Interviewer: The target is a Toprim domain-containing protein: MHAENIEKVIIVEGTSDKRKVKNIIKEPVEIICTNGTISITRLDELIDELFDRDVYILVDADESGEKLRKQFKREFPEAAHLYIDKMYREVATAPEQHLATVLLGANIDVYAEFLDRG

The starting minibinder is: MIEQLKKRIERLKLLIRVYRIFYDAVVKGAEVGEQLRIKSSEEFRERKYAFYKRLQKKPLEEQLAILERKIARAERQLAGSRAQLAEAERRAAQ

Predicted complex (target, then binder):
Amino acid sequence: MHAENIEKVIIVEGTSDKRKVKNIIKEPVEIICTNGTISITRLDELIDELFDRDVYILVDADESGEKLRKQFKREFPEAAHLYIDKMYREVATAPEQHLATVLLGANIDVYAEFLDRG
Amino acid sequence: MIEQLKKRIERLKLLIRVYRIFYDAVVKGAEVGEQLRIKSSEEFRERKYAFYKRLQKKPLEEQLAILERKIARAERQLAGSRAQLAEAERRAAQ
Repeated sequence: MHAENIEKVIIVEGTSDKRKVKNIIKEPVEIICTNGTISITRLDELIDELFDRDVYILVDADESGEKLRKQFKREFPEAAHLYIDKMYREVATAPEQHLATVLLGANIDVYAEFLDRG
Repeated sequence: MIEQLKKRIERLKLLIRVYRIFYDAVVKGAEVGEQLRIKSSEEFRERKYAFYKRLQKKPLEEQLAILERKIARAERQLAGSRAQLAEAERRAAQ
């Protein structure tokens, strides 16, 4: 019997994004960093590994992030796309409450402390 | 928290419905029509249709196994979320 795999996967650009998102999320999620551009070979490997999981693309609201989104939309259309408000530009620097709201909108469980602004 | 749990429950119900539609289509050897007849966004339907097309490239036994796992997991998550909602509603009533 195989151990249960984590069903939800979030793809982010870098390790600072991963750390920030991981601190907000309350449920098991695998977070994968592209670390910049992604080769066709690595993208094909990710698709083969991940196509049957719930995959979310969460990248910066800038030129490099949009290039990645276009690539994922073309090659991996199964994946859902999560967007930060363009005014914040980067996932790593976006307010935690904003990120928590975005994640919760995709039915990804988050710690309630990040949602409460009183 | 109650509102978030209610939204999660509705998403899980939608997922289970979609995967059961796919399962039935795979068993019957039929194509899923271009119009998934579910109450959901066009973006959601397009993503699930893309998933279904990639799934069809796998052997039949693997297609059914993947769908069975997704349905079973979603059903467990639904049951868990309903229990959490009931507890949250009890605490709010105290």

Designer: All structures and outcomes here are computed predictions, judged at the binding interface, rather than measurements.

Interviewer: Binder Arg54, in helix 3, lies against target Ile47, Phe51 and Glu78, forming a salt bridge with Glu78 and a hydrogen bond to the Glu75 backbone. Tell me plainly whether Arg54→Val helps or harms binding.

Designer: It harms predicted binding greatly. No reliable pose emerges, probably because valine has neither arginine's reach nor its charge. The starting design remains our reference, the best so far.

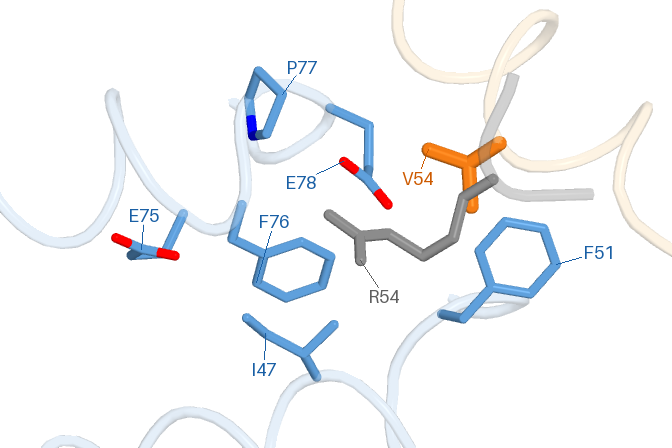
Arg54→Val, with the old side chain gray, the new one orange, and target residues including Ile47, Phe51 and Glu78 blue. In every panel, a dashed line is a polar contact in that particular model; a bond that most other predictions lack is treated as absent in the text.

Interviewer: The binder's own Phe51 rests against target Phe51, Asp52 and Glu78. Does Phe51→Lys compromise recognition?

Designer: Yes, predicted recognition is severely compromised, with no dependable pose. Despite the acids nearby, a positive charge apparently cannot substitute for aromatic packing.

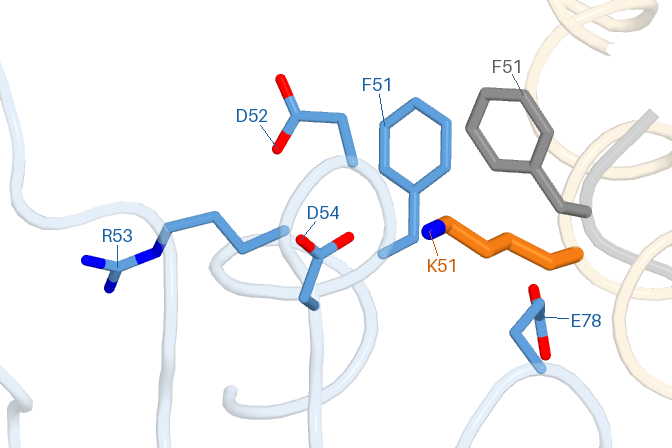
Phe51→Lys, laid onto the earlier pose, beside target Phe51, Asp52 and Glu78.

Interviewer: Following Arg54→Asn, which replaces the salt-bridge partner of target Glu78, how does the binder compare with the reference?

Designer: It is predicted to bind far worse and cannot be placed reliably. Asparagine can donate hydrogen bonds, but it is neutral and probably too short.

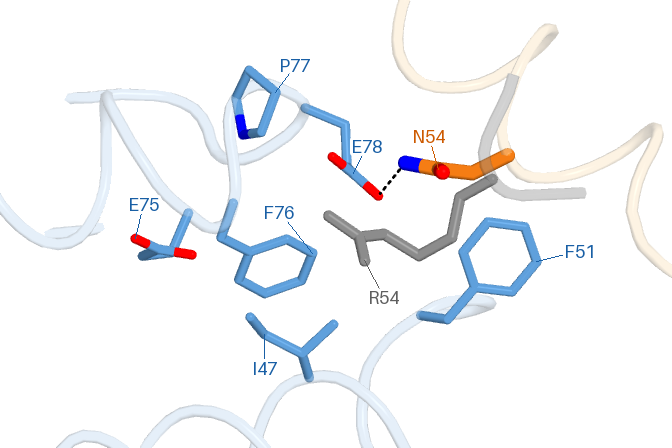
Arg54→Asn beside target Phe51, Glu75 and Glu78.

Interviewer: Binder Gln77, in helix 4, has no consistent target contact. Does Gln77→Asp help or harm?

Designer: It helps predicted binding greatly, and this variant becomes the reference. Aspartate makes no consistent contact at this step either, so the contacts don't explain the gain. Attraction to nearby target Lys8 is one possibility.

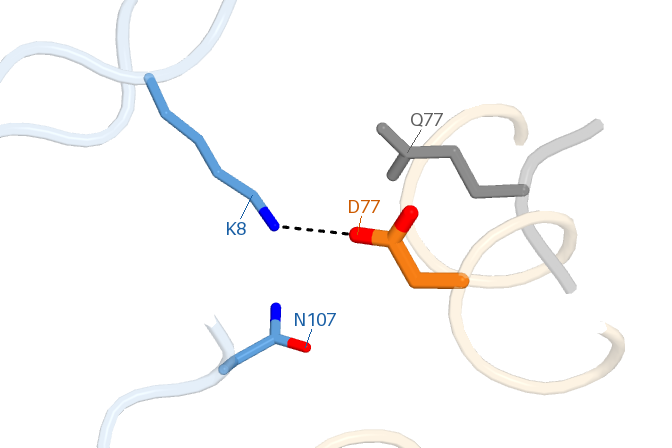
Gln77→Asp near target Lys8 and Asn107.

Interviewer: Binder Arg73, in helix 4, touches target Glu7, pairs with Glu27 and sits near the like-charged Lys8. Arg54 still pairs with target Glu78. Does Arg54→Met/Arg73→Lys compromise recognition?

Designer: Yes, severely, in the prediction. Lys73 keeps the same contacts, but Met54 touches only target Phe51, and binder Phe51 loses target Glu78. That suggests position 54, though this step doesn't separate the replacements.

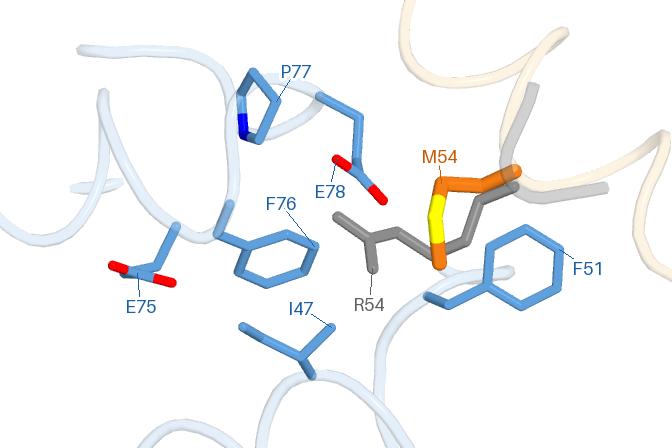
Arg54→Met beside target Ile47, Phe51 and Glu78.

Interviewer: How does the binder compare after Arg54→Pro, replacing the side chain that spans target Ile47, Phe51, Glu75 and Glu78?

Designer: It is expected to bind far worse. Proline touches only target Phe51, and the pose shifts: binder Gln4 and Arg47 lose contacts, while binder Arg11 and Tyr49 reach target Glu78. Proline lacks a backbone amide hydrogen, so it may also distort helix 3.

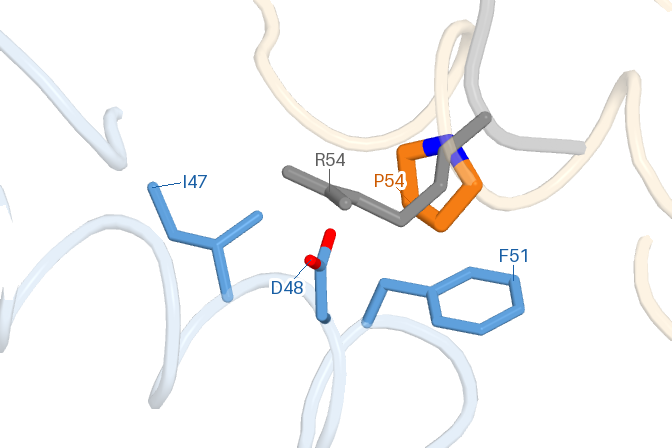
Arg54→Pro, with the old binder laid onto the new pose, beside target Ile47, Asp48 and Phe51.

Interviewer: Binder Lys70, in helix 4, forms salt bridges with target Glu7 and Asp54 and a hydrogen bond to the Asp52 backbone. Binder Asp77 has no steady partner. Does Lys70→Tyr/Asp77→Gln help or harm?

Designer: It harms modelled binding greatly, leaving no trustworthy pose. Tyrosine cannot form those salt bridges, but the pair also undoes the favorable Asp77, so tyrosine's share of the loss is unknown.

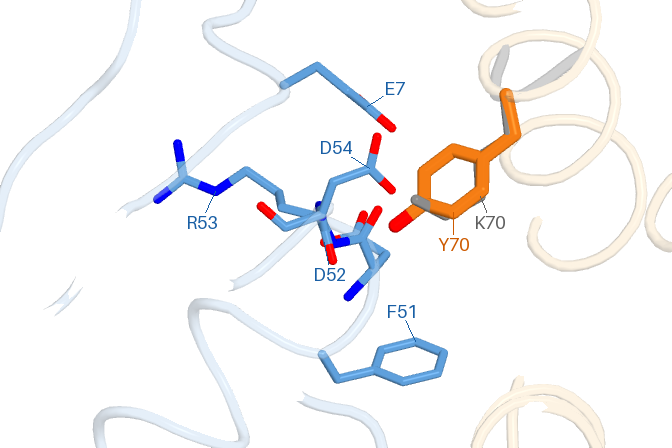
Lys70→Tyr, laid onto the earlier pose, beside target Glu7, Asp52 and Asp54.

Interviewer: Does Arg54→Met alone compromise recognition, given that arginine's bonds to target Glu75 and Glu78?

Designer: Yes, predicted recognition falls sharply even with binder Arg73 intact. Methionine retains only the contact with target Phe51. A long, flexible chain seems insufficient without arginine's charged, hydrogen-bonding tip.

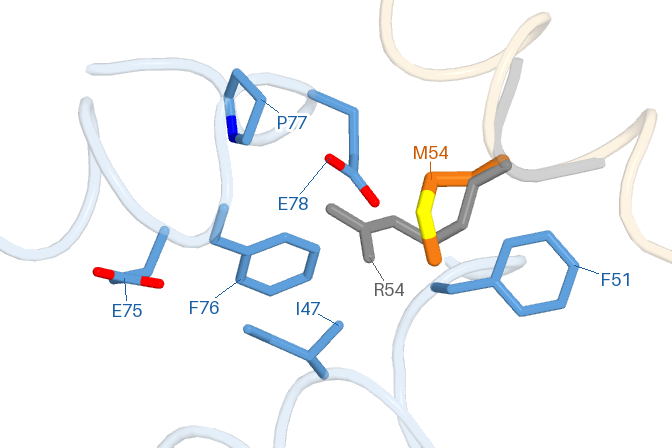
Arg54→Met beside target Phe51, Glu75 and Glu78.

Interviewer: Binder Arg69, in helix 4, pairs with target Glu7 and Asp52 and hydrogen-bonds to the latter's backbone. How does Arg69→Lys compare with the reference?

Designer: It is predicted to bind comparably, so the reference stays. Lysine only grazes target Asn5, while target Asp52 loses binder Ile66 and gains binder Phe51. Those salt bridges may contribute little overall, as often happens near solvent.

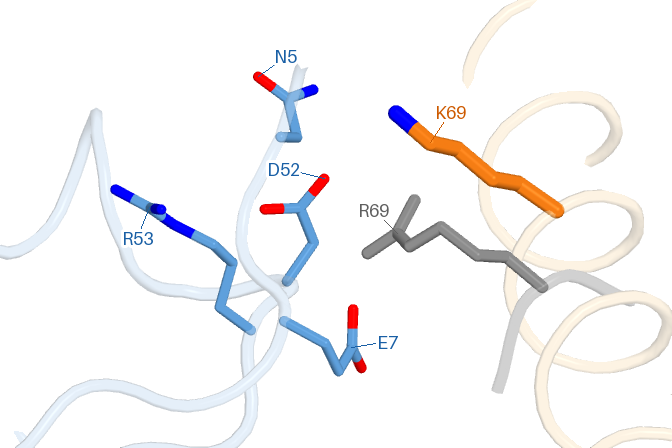
Arg69→Lys beside target Asn5, Glu7 and Asp52.

Interviewer: Binder Arg54 meets both hydrophobic and acidic target residues. Tell me plainly whether Arg54→Tyr helps or harms.

Designer: It harms computed binding greatly. Tyrosine still lies against target Ile47 and Phe51, but the bonds to Glu75 and Glu78 disappear. Packing apparently isn't enough, even with a salt bridge gained between binder Lys58 and target Asp48.

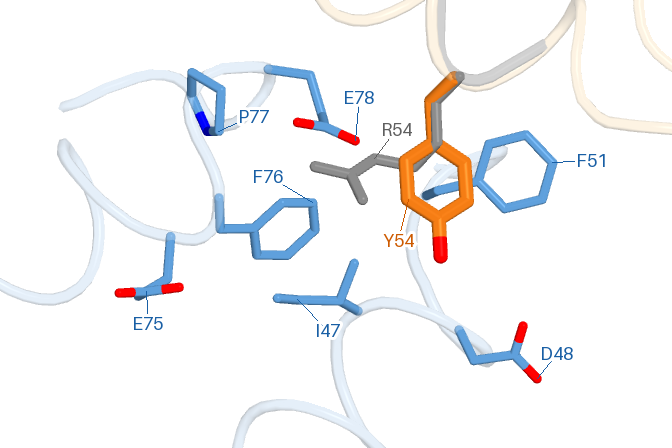
Arg54→Tyr beside target Ile47, Phe51 and Glu78.

Interviewer: Binder Gln4, in helix 1, touches target Leu104, while Ser40, in a binder loop, has no regular contact. Does Gln4→Ile/Ser40→Met compromise recognition?

Designer: No, predicted recognition improves, and both replacements enter the reference. Ile4 keeps the contact with target Leu104, and Met40 finds no steady partner. A better hydrophobic match to leucine is plausible, but neither replacement can be credited separately.

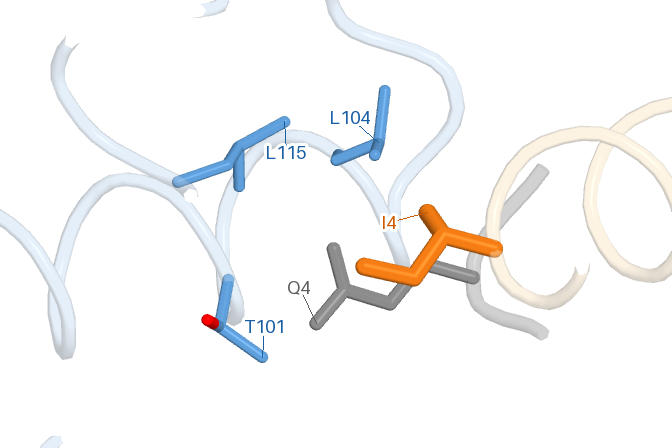
Gln4→Ile beside target Thr101, Leu104 and Leu115.

Interviewer: Binder Arg47, in helix 3, leans on target Glu78 and Ala80, and binder Arg69 pairs with target Glu7 and Asp52. How does Arg47→Lys/Arg69→Thr compare?

Designer: It is predicted to bind worse than the reference. Lys47 touches target Ala79 and Ala80 and hydrogen-bonds to the Ala79 backbone, but leaves Glu78. Thr69 has no lasting contact. Either loss could outweigh the new bond.

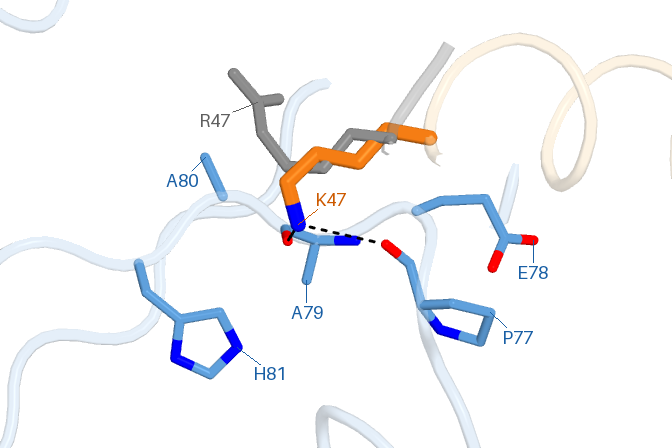
Arg47→Lys beside target Glu78, Ala79 and Ala80.

Interviewer: Binder Arg8, in helix 1, touches target Asn107 and pairs with Asp109, but sits near the target's positive Lys8. Does Arg8→Glu help or harm?

Designer: It harms predicted binding. Glutamate still touches target Asn107, but the salt bridge goes, and binder Arg69 loses some bonds too. Facing target Asp109 with an acid probably costs more than relieving the repulsion saves.

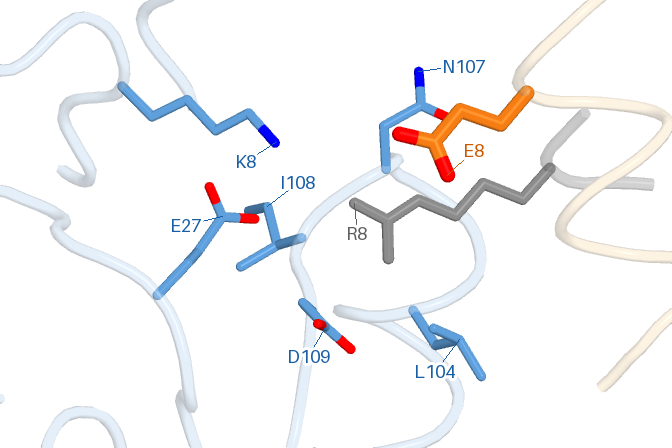
Arg8→Glu beside target Lys8, Asn107 and Asp109.

Interviewer: Binder Gln84, in helix 4, hydrogen-bonds to target Asp109. Does Gln84→Met compromise recognition?

Designer: No, modelled recognition improves, and Met84 is carried forward. It only brushes target Asp109, but binder Leu5 now touches target Leu104, and binder Arg8 hydrogen-bonds to that residue's backbone. The benefit may be indirect, through better seating of helix 1.

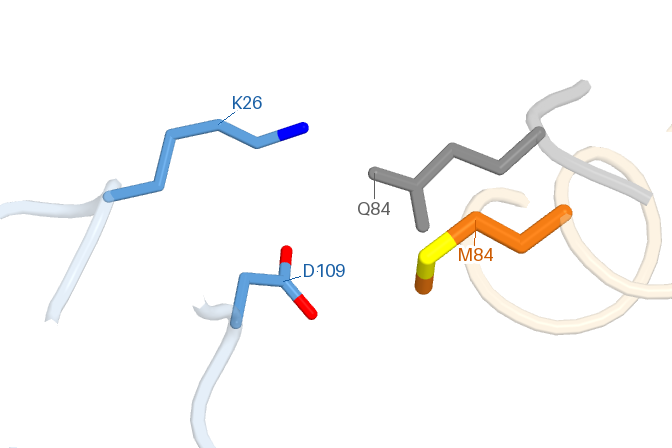
Gln84→Met near target Lys26 and Asp109.

Interviewer: Lys58, in a binder loop, rests on target Phe51. Following Lys58→Pro, how does the binder compare?

Designer: Its predicted binding is comparable, and the reference stands. Proline keeps that contact, while target Phe51 gains binder Ile66 and loses binder Phe51. The loop seems able to accommodate proline's rigid ring.

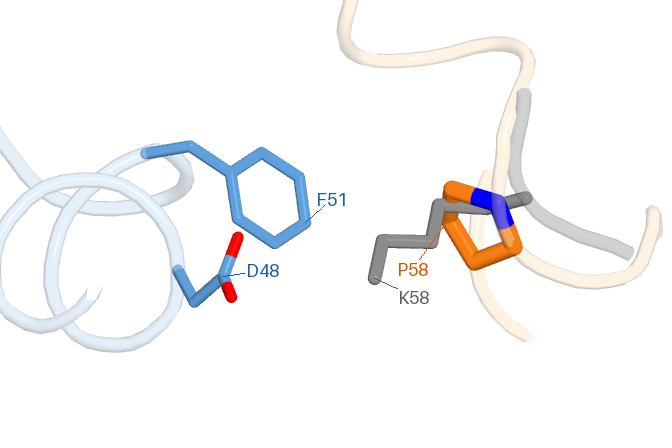
Lys58→Pro beside target Asp48 and Phe51.

Interviewer: Binder Leu12, in helix 1, touches target Asn107, and binder Arg69 bridges target Glu7 and Asp52. Does Leu12→Lys/Arg69→Glu help or harm?

Designer: It harms predicted binding greatly. Neither new residue holds a contact, and helix 1 loses some of its grip on target Thr101 and Leu104. Lost packing and repulsion between binder Glu69 and the target's acids could both contribute.

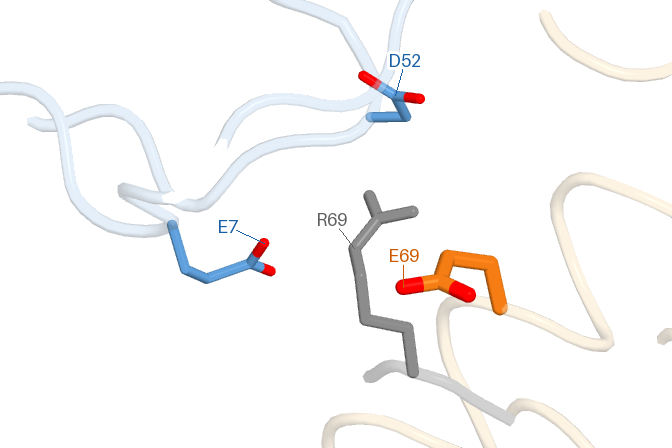
Arg69→Glu beside target Glu7 and Asp52.

Interviewer: Does Lys58→Tyr, at the loop position touching target Phe51, compromise recognition?

Designer: No, predicted recognition is essentially unaffected, so Lys58 stays. Tyrosine also rests on target Phe51, but its aromatic ring seems to add no advantage.

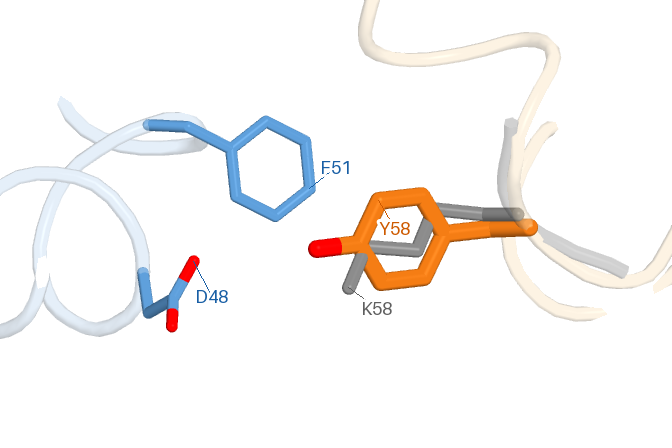
Lys58→Tyr beside target Asp48 and Phe51.

Interviewer: Which design ranks best overall?

Designer: The one carrying Gln4→Ile/Ser40→Met/Gln77→Asp/Gln84→Met, which has a confidently modelled interface and is predicted to bind far better than the start: MIEILKKRIERLKLLIRVYRIFYDAVVKGAEVGEQLRIKMSEEFRERKYAFYKRLQKKPLEEQLAILERKIARAERDLAGSRAMLAEAERRAAQ

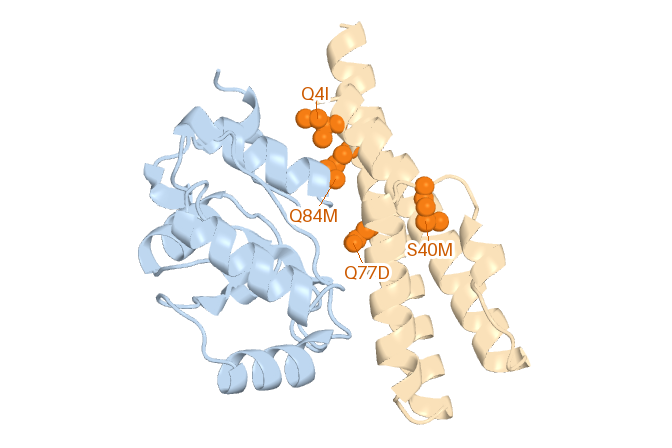
The final complex, with the target pale blue, the binder pale orange, and side chains that differ from the start as orange spheres.

Interviewer: What does this target want from a binder?

Designer: In helix 3, the predictions favor an aromatic Phe51 against the target's Phe51, and Arg54, which combines packing with bonds to target Glu75 and Glu78.

In helix 4, they favor positive side chains facing the target's acids, with binder Lys70 reaching target Glu7 and Asp54, although its contribution is never isolated. Binder position 69 accepts arginine or lysine. Position 77 favors aspartate, which in the final model pairs with target Lys8 and hydrogen-bonds to target Asn107.

In helix 1, the favored arrangement puts hydrophobic Ile4, Leu5 and Leu12 around target Leu104 and Asn107, with binder Arg8 paired to target Asp109. Elsewhere in the binder, Met84 is favored despite little direct contact, Met40's role is unresolved, and position 58 tolerates lysine, proline or tyrosine.

The predictions argue against replacing binder Arg54, putting lysine at 51 or reversing the charge at 8. With less certainty, because they appear only together, they also disfavor lysine at 12 and glutamate at 69.